Substitutions in a minibinder against a HEAT repeat-containing protein

The target was a HEAT repeat-containing protein from Bacteroidota.

Target sequence: MTRKELLDLIVSWENLPLLVQEIQTNPEKLKLLFELTFKSNHPKSWRAAYIVDKINDNHPELIDPFIPQIIFSLKTETSSSKKRHYLKLISQHKFSPKHHAFLMDYSLNCFTSAGEPVAIRVHALQILFNISEQEPDLKPELLSVIEHELELHATAGITSRGKKLARMLAKQIARS

Starting binder sequence: MSREDREIMAELEAVLDEVGADESDRTFARAYIRALIRNPGRPLSPRADLEGMKRRLREAARRR

Computed backbone of the complex, before any changes:
């Protein structure tokens, strides 16, 4: 299967469950799917990211090796749809501490942006929490930031997840 | 970076020094305030947000 053939199947949007199953059982097709996700400028190439996300729902172990490439692609990604999927995938996987500085900066920018979609802001907040799980000294600062944002800048879409994570952080800080 | 932005960052550094913040806390606080500066559509100015963060940093330090 060529890159063009796979793109044509994704653009047709037909038989999606069969396509997902075929890709997740074939490492070379999975690699092509990621190449389309990262490199294609086709207006519907966001559908490749959607399929990666669907594979992740049931087979996150297949996505885990690609997380470094997803983080790298995030740096230059301009598609809001691809960006949303990348942040969700990153938020559900472990990543090397070498990515912490970049992910912290990127996630804080997304989380504090009034113009970002709610899903992007929620995934960004989860990434910050996941960094604090590996860098526990950040937990008091992250809690302070969440409490500040909820008090002064809260929107309905952020409030539920923000309160949950703040309660988890407060409990974790009290037990340390 | 504007003159006011530099002043905001300098005030942040002064509070971080005052409370004895470690490198991780400094990196996080800097990233947060830079994110506020980059996102002008917020209800409060970056300076108002800085004042709130200074209060929270000082409160956290008193609990240690």
């Amino acid at each position: 299967m060529t890159r063009k053939e796979l793109l044509d199947l994704i653009v047709s949007w037909e038989n999606l469950p069969l396509l997902v199953q075929e890709i997740q059982t074939n490492p070379e097709k999975l690699k092509l799917l990621f190449e389309l996700t990262f490199k294609s400028n086709h207006p519907k190439s966001w559908r490749a990211a959607y399929i990666v996300d669907k594979i992740n729902d049931n087979h996150p172990e297949l996505i885990d090796p690609f997380i470094p490439q997803i983080i790298f692609s995030l740096k230059t990604e301009t598609s809001s749809s691809k960006k949303r999927h990348y942040l969700k995938l990153i938020s559900q996987h472990k990543f090397s501490p070498k990515h912490h500085a970049f992910l912290m900066d990127y996630s804080l920018n997304c989380f504090t942006s009034a113009g970002e979609p709610v899903a992007i802001r929620v995934h960004a907040l989860q990434i910050l929490f996941n960094i604090s799980e590996q860098e526990p000294d950040l937990k008091p600062e992250l809690l302070s930031v969440i409490e500040h944002e909820l008090e002064l800048h809260a929107t309905a879409g952020i409030t539920s997840r923000g309160k949950k994570l703040a309660r988890m952080l407060a409990k974790q800080i009290a037990r340390s | 970076m504007s003159r006011e932005d530099r002043e905001i960052m300098a005030e942040l550094e002064a509070v971080l020094d005052e409370v004895g913040a470690d490198e991780s806390d400094r990196t996080f606080a800097r990233a947060y305030i830079r994110a506020l500066i980059r996102n002008p559509g917020r209800p409060l100015s970056p300076r108002a947000d800085l004042e709130g963060m200074k209060r929270r940093l000082r409160e956290a330090a008193r609990r240690r």

All structures, and all judgments of whether a substitution strengthened, weakened or preserved binding, were computed rather than measured.

Step 1. When Y32I was introduced into the starting design, the first baseline, predicted binding declined sharply. On binder helix 2, Y32 had lain against target L108, T112, V145, H148 and E149 and hydrogen-bonded to E149. The variant could not be placed reliably, perhaps because isoleucine lacks both the reach of the ring and its hydroxyl.

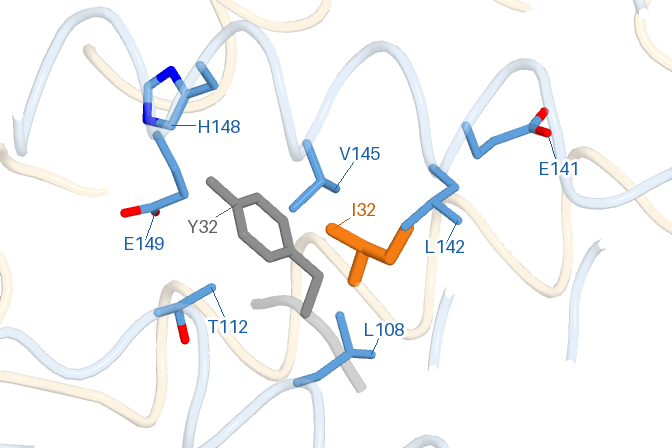
Y32I, with the old side chain gray, the new one orange, and target L108, T112, V145, H148 and E149 among the residues in blue. Only one of the repeated predictions is pictured each time, with dashes for its possible hydrogen bonds; some don't hold up in repeat predictions, and the text doesn't count them.

Step 2. As a variant of the baseline, L57I was predicted to be a much weaker binder. L57, on binder helix 3, had only grazed target E141, yet the variant had no dependable binding mode. That slight contact did not explain the loss.

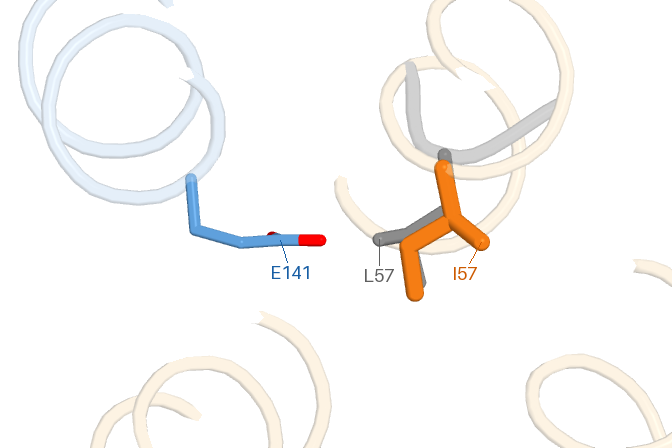
L57I beside target E141, with the variant superposed on the baseline.

Step 3. Next came G52W, which helped predicted binding. Glycine on binder helix 3 had scarcely reached target H148, whereas tryptophan rested on S144, V145 and H148, probably covering surface that had been left open. Elsewhere, binder S24 gained a hydrogen bond to target E135 and binder R34 a salt bridge to target D105, while binder R38, R42 and L44 gave up some contacts. G52W entered the baseline.

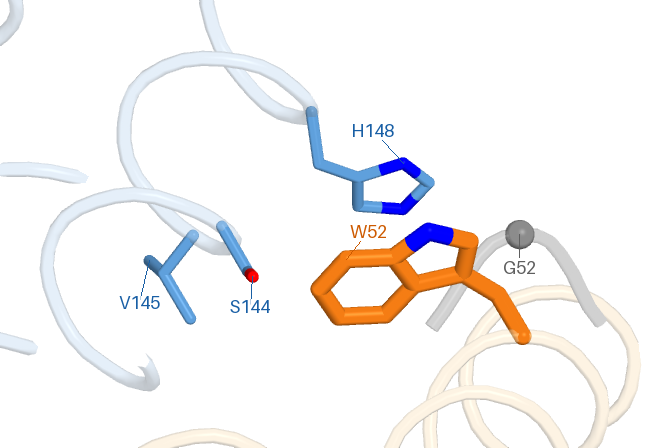
G52W with target S144, V145 and H148.

Step 4. With L44I/W52A, the binder's modelled grip on the target was weaker. Either side chain at binder loop position 44 met target L152, but A52 lost the tryptophan's contacts with target S144, V145 and H148. The missing ring was the likelier cause, although the substitutions were not separated.

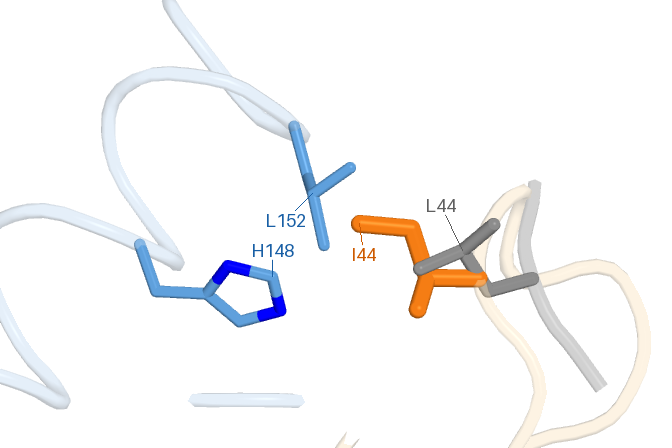
L44I with target H148 and L152.

Step 5. When R56V was introduced, predicted binding fell steeply. In this baseline, R56 on binder helix 3 only brushed target S144, and the valine variant could not be docked with confidence. The contacts left so large an effect unexplained.

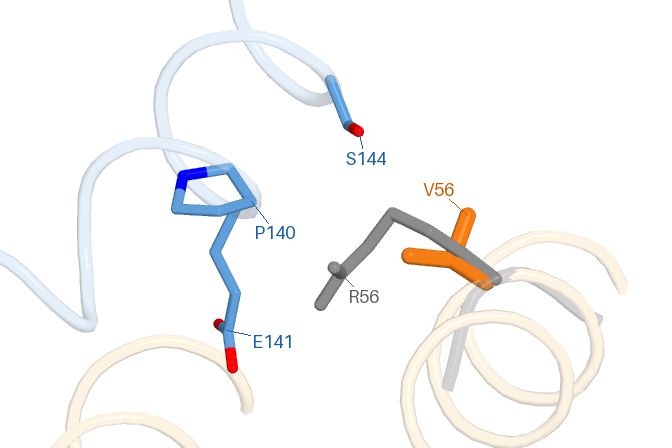
R56V near target P140, E141 and S144, with the variant superposed on the baseline.

Step 6. The D22S/P43A variant was a much stronger binder by computation. Binder loop residue D22 had sat near the similarly negative target D137, which the neutral serine touched only lightly. In another binder loop, P43 had leaned on target L152 and H153, while alanine made little contact. Relief of charge repulsion was a plausible reason, but neither substitution was tested alone. Both were carried forward.

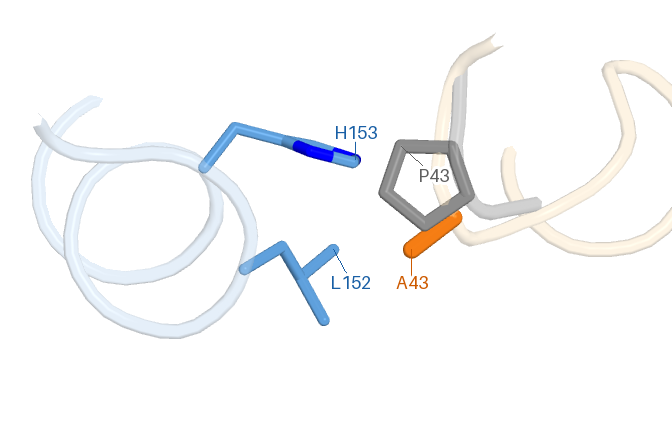
P43A with target L152 and H153.

Step 7. The next substitution, R42P, badly hurt predicted binding. Binder loop residue R42 had formed a salt bridge with target E149 and rested against H153. Proline kept no consistent contact, and the binder shifted on the target. Loss of the long, positive side chain probably mattered, and proline may also have constrained the loop.

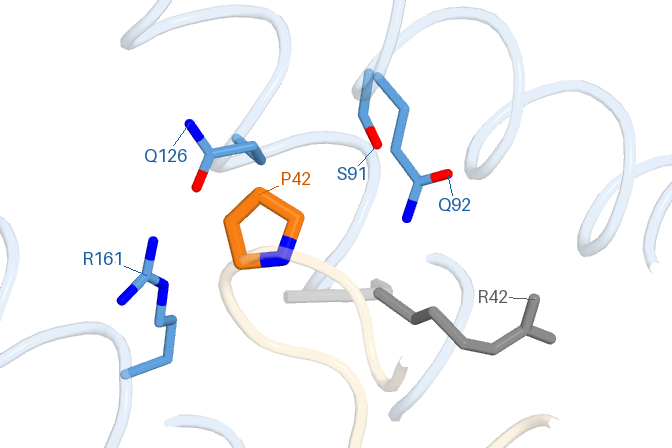
R42P with target S91, Q92, Q126 and R161, with the baseline superposed on the variant.

Step 8. With R38K/W52G, the binder was predicted to hold the target far less well. R38 on binder helix 2 had paired with target D105, whereas lysine, despite its matching charge, merely skimmed target N109. Glycine at binder position 52 abandoned target S144, V145 and H148, though binder R56 settled against S144. Both losses could have contributed.

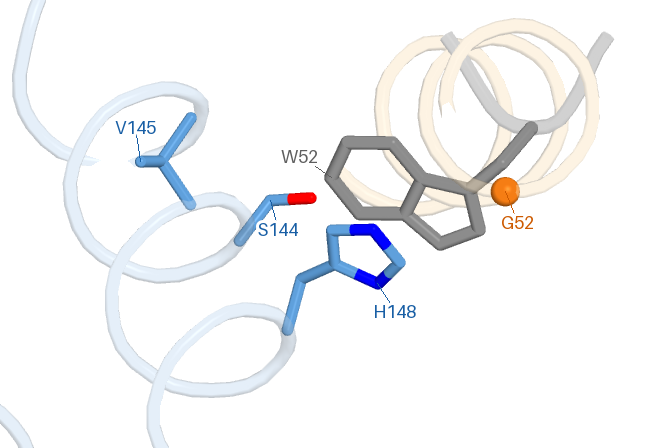
W52G with target S144, V145 and H148.

Step 9. When D25H/F28M was made on binder helix 2, computed binding dropped markedly. H25 drew closer than aspartate to target D137, L138 and E141 and hydrogen-bonded to the D137 backbone. Binder F28 had spanned target M104, L108, L138, E141, L142 and V145, but methionine missed L108 and V145, and binder W52 also lost V145. Poorer filling of this largely hydrophobic patch may have outweighed the histidine's new contacts.

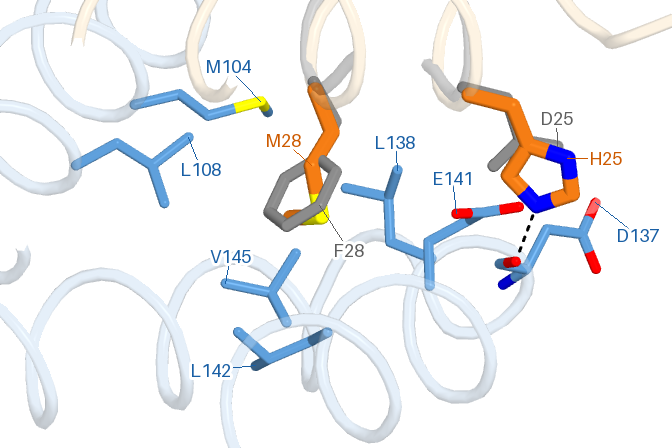
D25H/F28M with target M104, L108, D137, L138, E141, L142 and V145.

Step 10. As a variant of the baseline, Y32F/R42K was expected to bind far more weakly. Binder F32 stayed against target L108, T112 and V145 but had no hydroxyl to offer E149. Binder K42 made no lasting contact, so the salt bridge to target E149 disappeared too. This suggested that E149 was an important polar partner, without showing which substitution cost more.

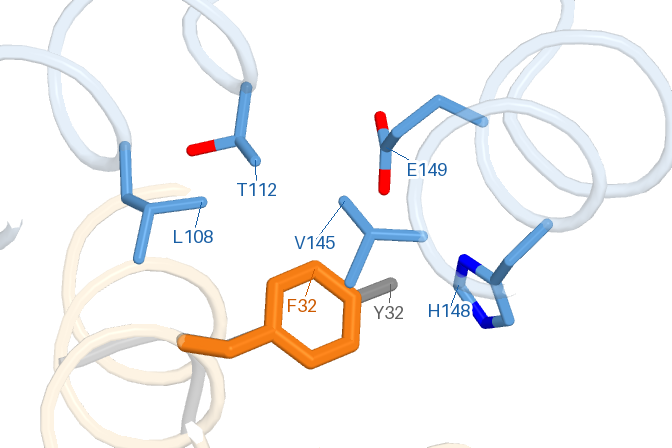
Y32F with target L108, T112, V145, H148 and E149.

Step 11. R42G/W52A followed, and it greatly harmed predicted binding. The small replacements lost the arginine's salt bridge to target E149 and the tryptophan's packing around target V145. Binder Y32 and N39 also lost their hydrogen bonds to target E149 and T112, respectively, suggesting that the disturbance spread. New contacts from binder S22 and R56 apparently did not compensate.

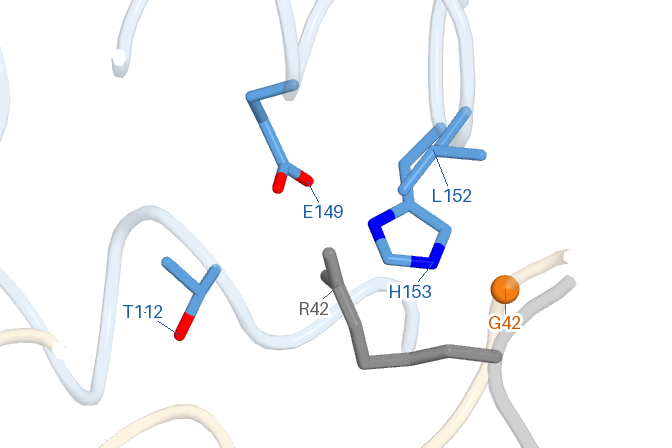
R42G with target T112, E149, L152 and H153.

Step 12. With Y32H, the modelled grip was much poorer. Histidine retained target L108 and V145 but not T112 or the hydrogen bond to E149, and binder W52 slipped off target V145. The smaller, more polar ring seemed unable to connect the hydrophobic surface with the glutamate as tyrosine had.

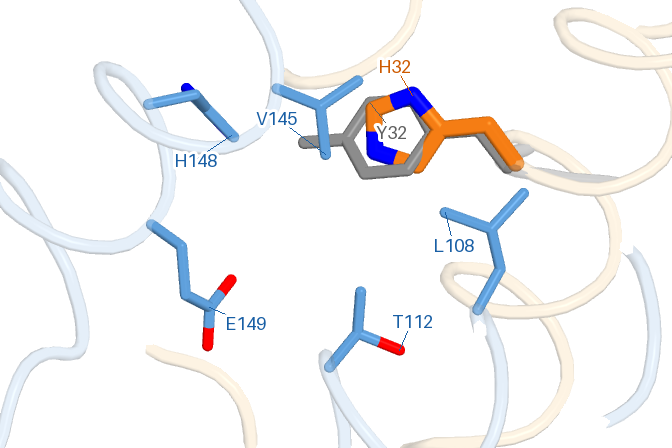
Y32H with target L108, T112, V145, H148 and E149.

Step 13. When F28W was introduced, predicted binding deteriorated severely. Phenylalanine had nestled among target M104, L108, L138, L142 and V145, but no trustworthy complex emerged with tryptophan. Together with the methionine variant, this suggested that the patch required a particular shape as well as a hydrophobic side chain.

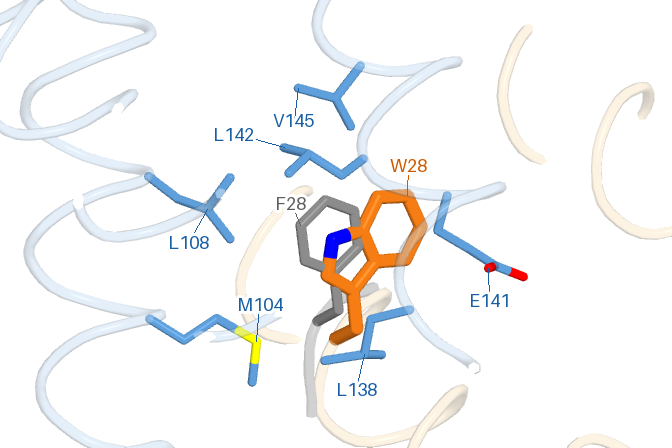
F28W with target M104, L108, L138, E141, L142 and V145.

Step 14. The Y32Q variant was computed to be a far weaker binder, and its placement was uncertain. Glutamine can form hydrogen bonds but has no ring to lay across target L108, T112 and V145. All the replacements at binder position 32 were consistent with a need for both aromatic packing and a hydroxyl reaching target E149.

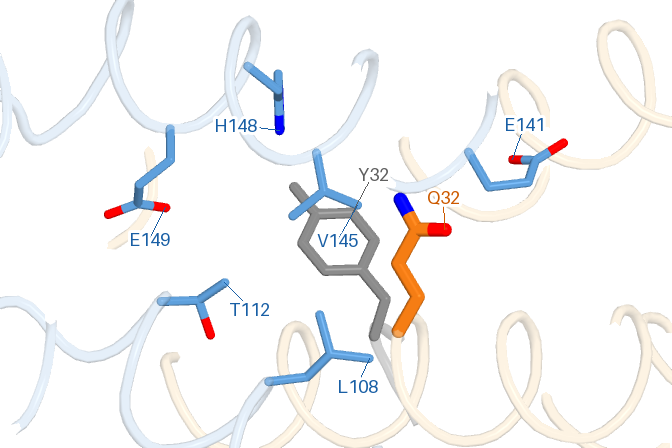
Y32Q with target L108, T112, E141, V145, H148 and E149.

Step 15. Then came R42L, which cut predicted binding heavily. Leucine could not reproduce the arginine's salt bridge to target E149, and the variant found no convincing position. Along with the proline, lysine and glycine variants, this pointed to arginine's reach and charged guanidinium group as the useful features.

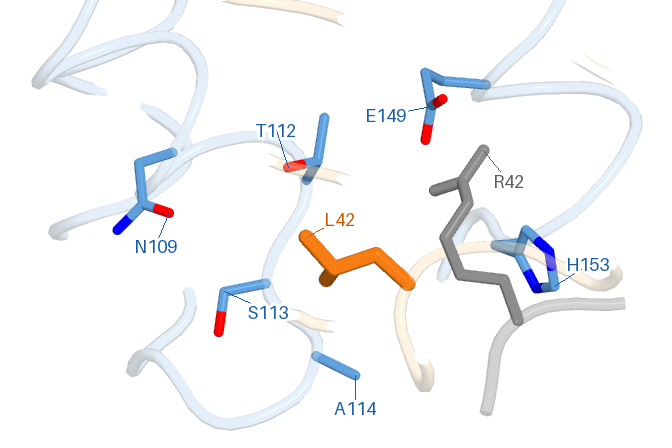
R42L near target T112, S113, E149 and H153, with the variant superposed on the baseline.

Step 16. With R38L/N39T, the predicted hold on the target was much worse. Binder R38 had formed a salt bridge with target D105, while N39, in the adjoining loop, had hydrogen-bonded to target T112 and touched S113. Leucine removed the charge and threonine shortened the polar side chain. Either could have mattered, but the complex was too uncertain to show new contacts.

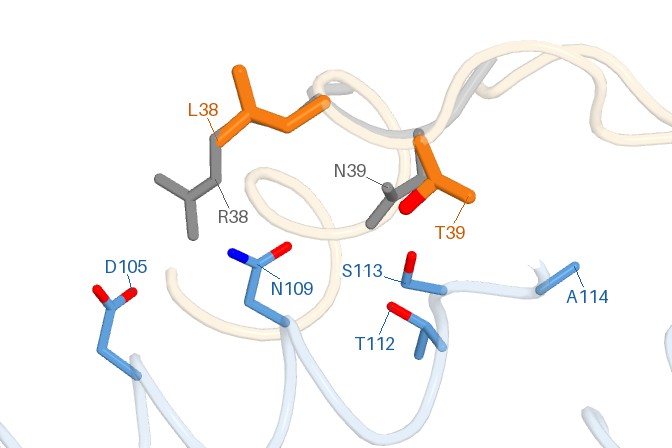
R38L/N39T with target D105, N109, T112, S113 and A114.

Step 17. When D25V was introduced, predicted binding improved. Aspartate on binder helix 2 had made only glancing contact with target D137, L138 and E141. Valine sat against D137 and E141, and binder S22 gained a hydrogen bond to target D137. Removing a negative charge beside these acids probably allowed closer packing. Histidine had also done so in step 9, where F28M may have masked any benefit. D25V joined the baseline.

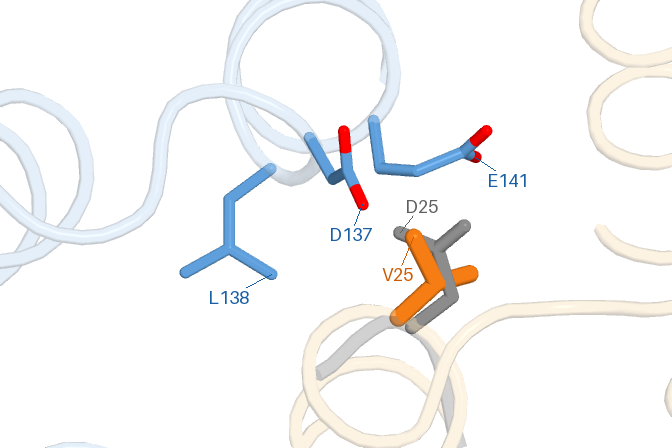
D25V with target D137, L138 and E141.

Step 18. As a variant of the baseline, L36V/A43P was a stronger predicted binder. On binder helix 2, valine gave up the leucine's contact with target T112, while the restored loop proline lay against target L152, which alanine had hardly reached. Binder R42 gained a hydrogen bond to the target T112 backbone and left H153. Proline may have positioned the loop favorably, but the individual effects were unresolved. Both substitutions were kept.

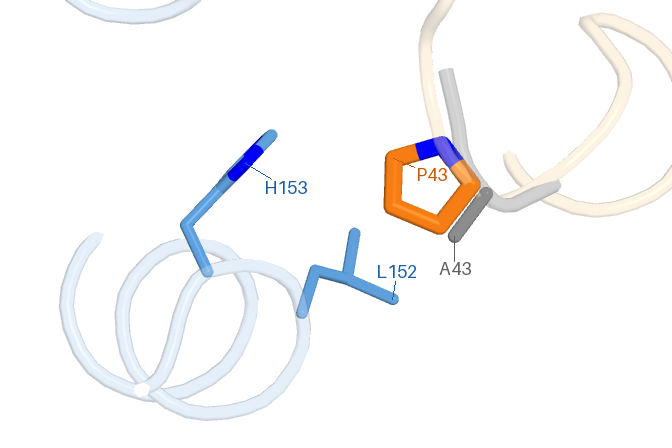
A43P with target L152 and H153.

The best design overall came from step 18. It differed from the start by D22S/D25V/L36V/G52W and was predicted to bind far better, with a confidently modelled interface.

Final binder sequence: MSREDREIMAELEAVLDEVGASESVRTFARAYIRAVIRNPGRPLSPRADLEWMKRRLREAARRR

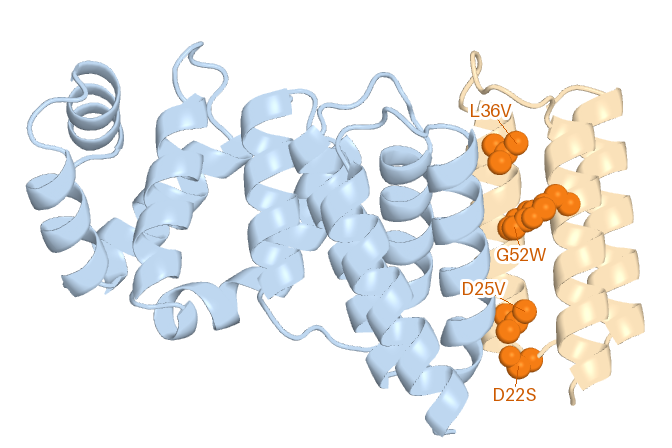
The final complex, with the target pale blue, the binder pale orange and the side chains that differ from the start as orange spheres.

The predictions favored an aromatic core on the binder: F28 in the hydrophobic patch around target M104, L108 and L142, Y32 reaching from target L108 and V145 to E149, and W52 covering target S144, V145 and H148. Around it, they favored binder R42 paired with target E149 and, on evidence from combined substitutions only, binder R38 facing target D105 and binder N39 facing target T112. Near target D137 and E141, neutral side chains were preferred to aspartate, namely valine at binder position 25 and probably serine at 22. The computed results argued against reshaping binder F28 or Y32, shrinking W52, or assuming that lysine could stand in for arginine. They also disfavored R56V and L57I on binder helix 3, where sparse target contact did not make a position safe to change.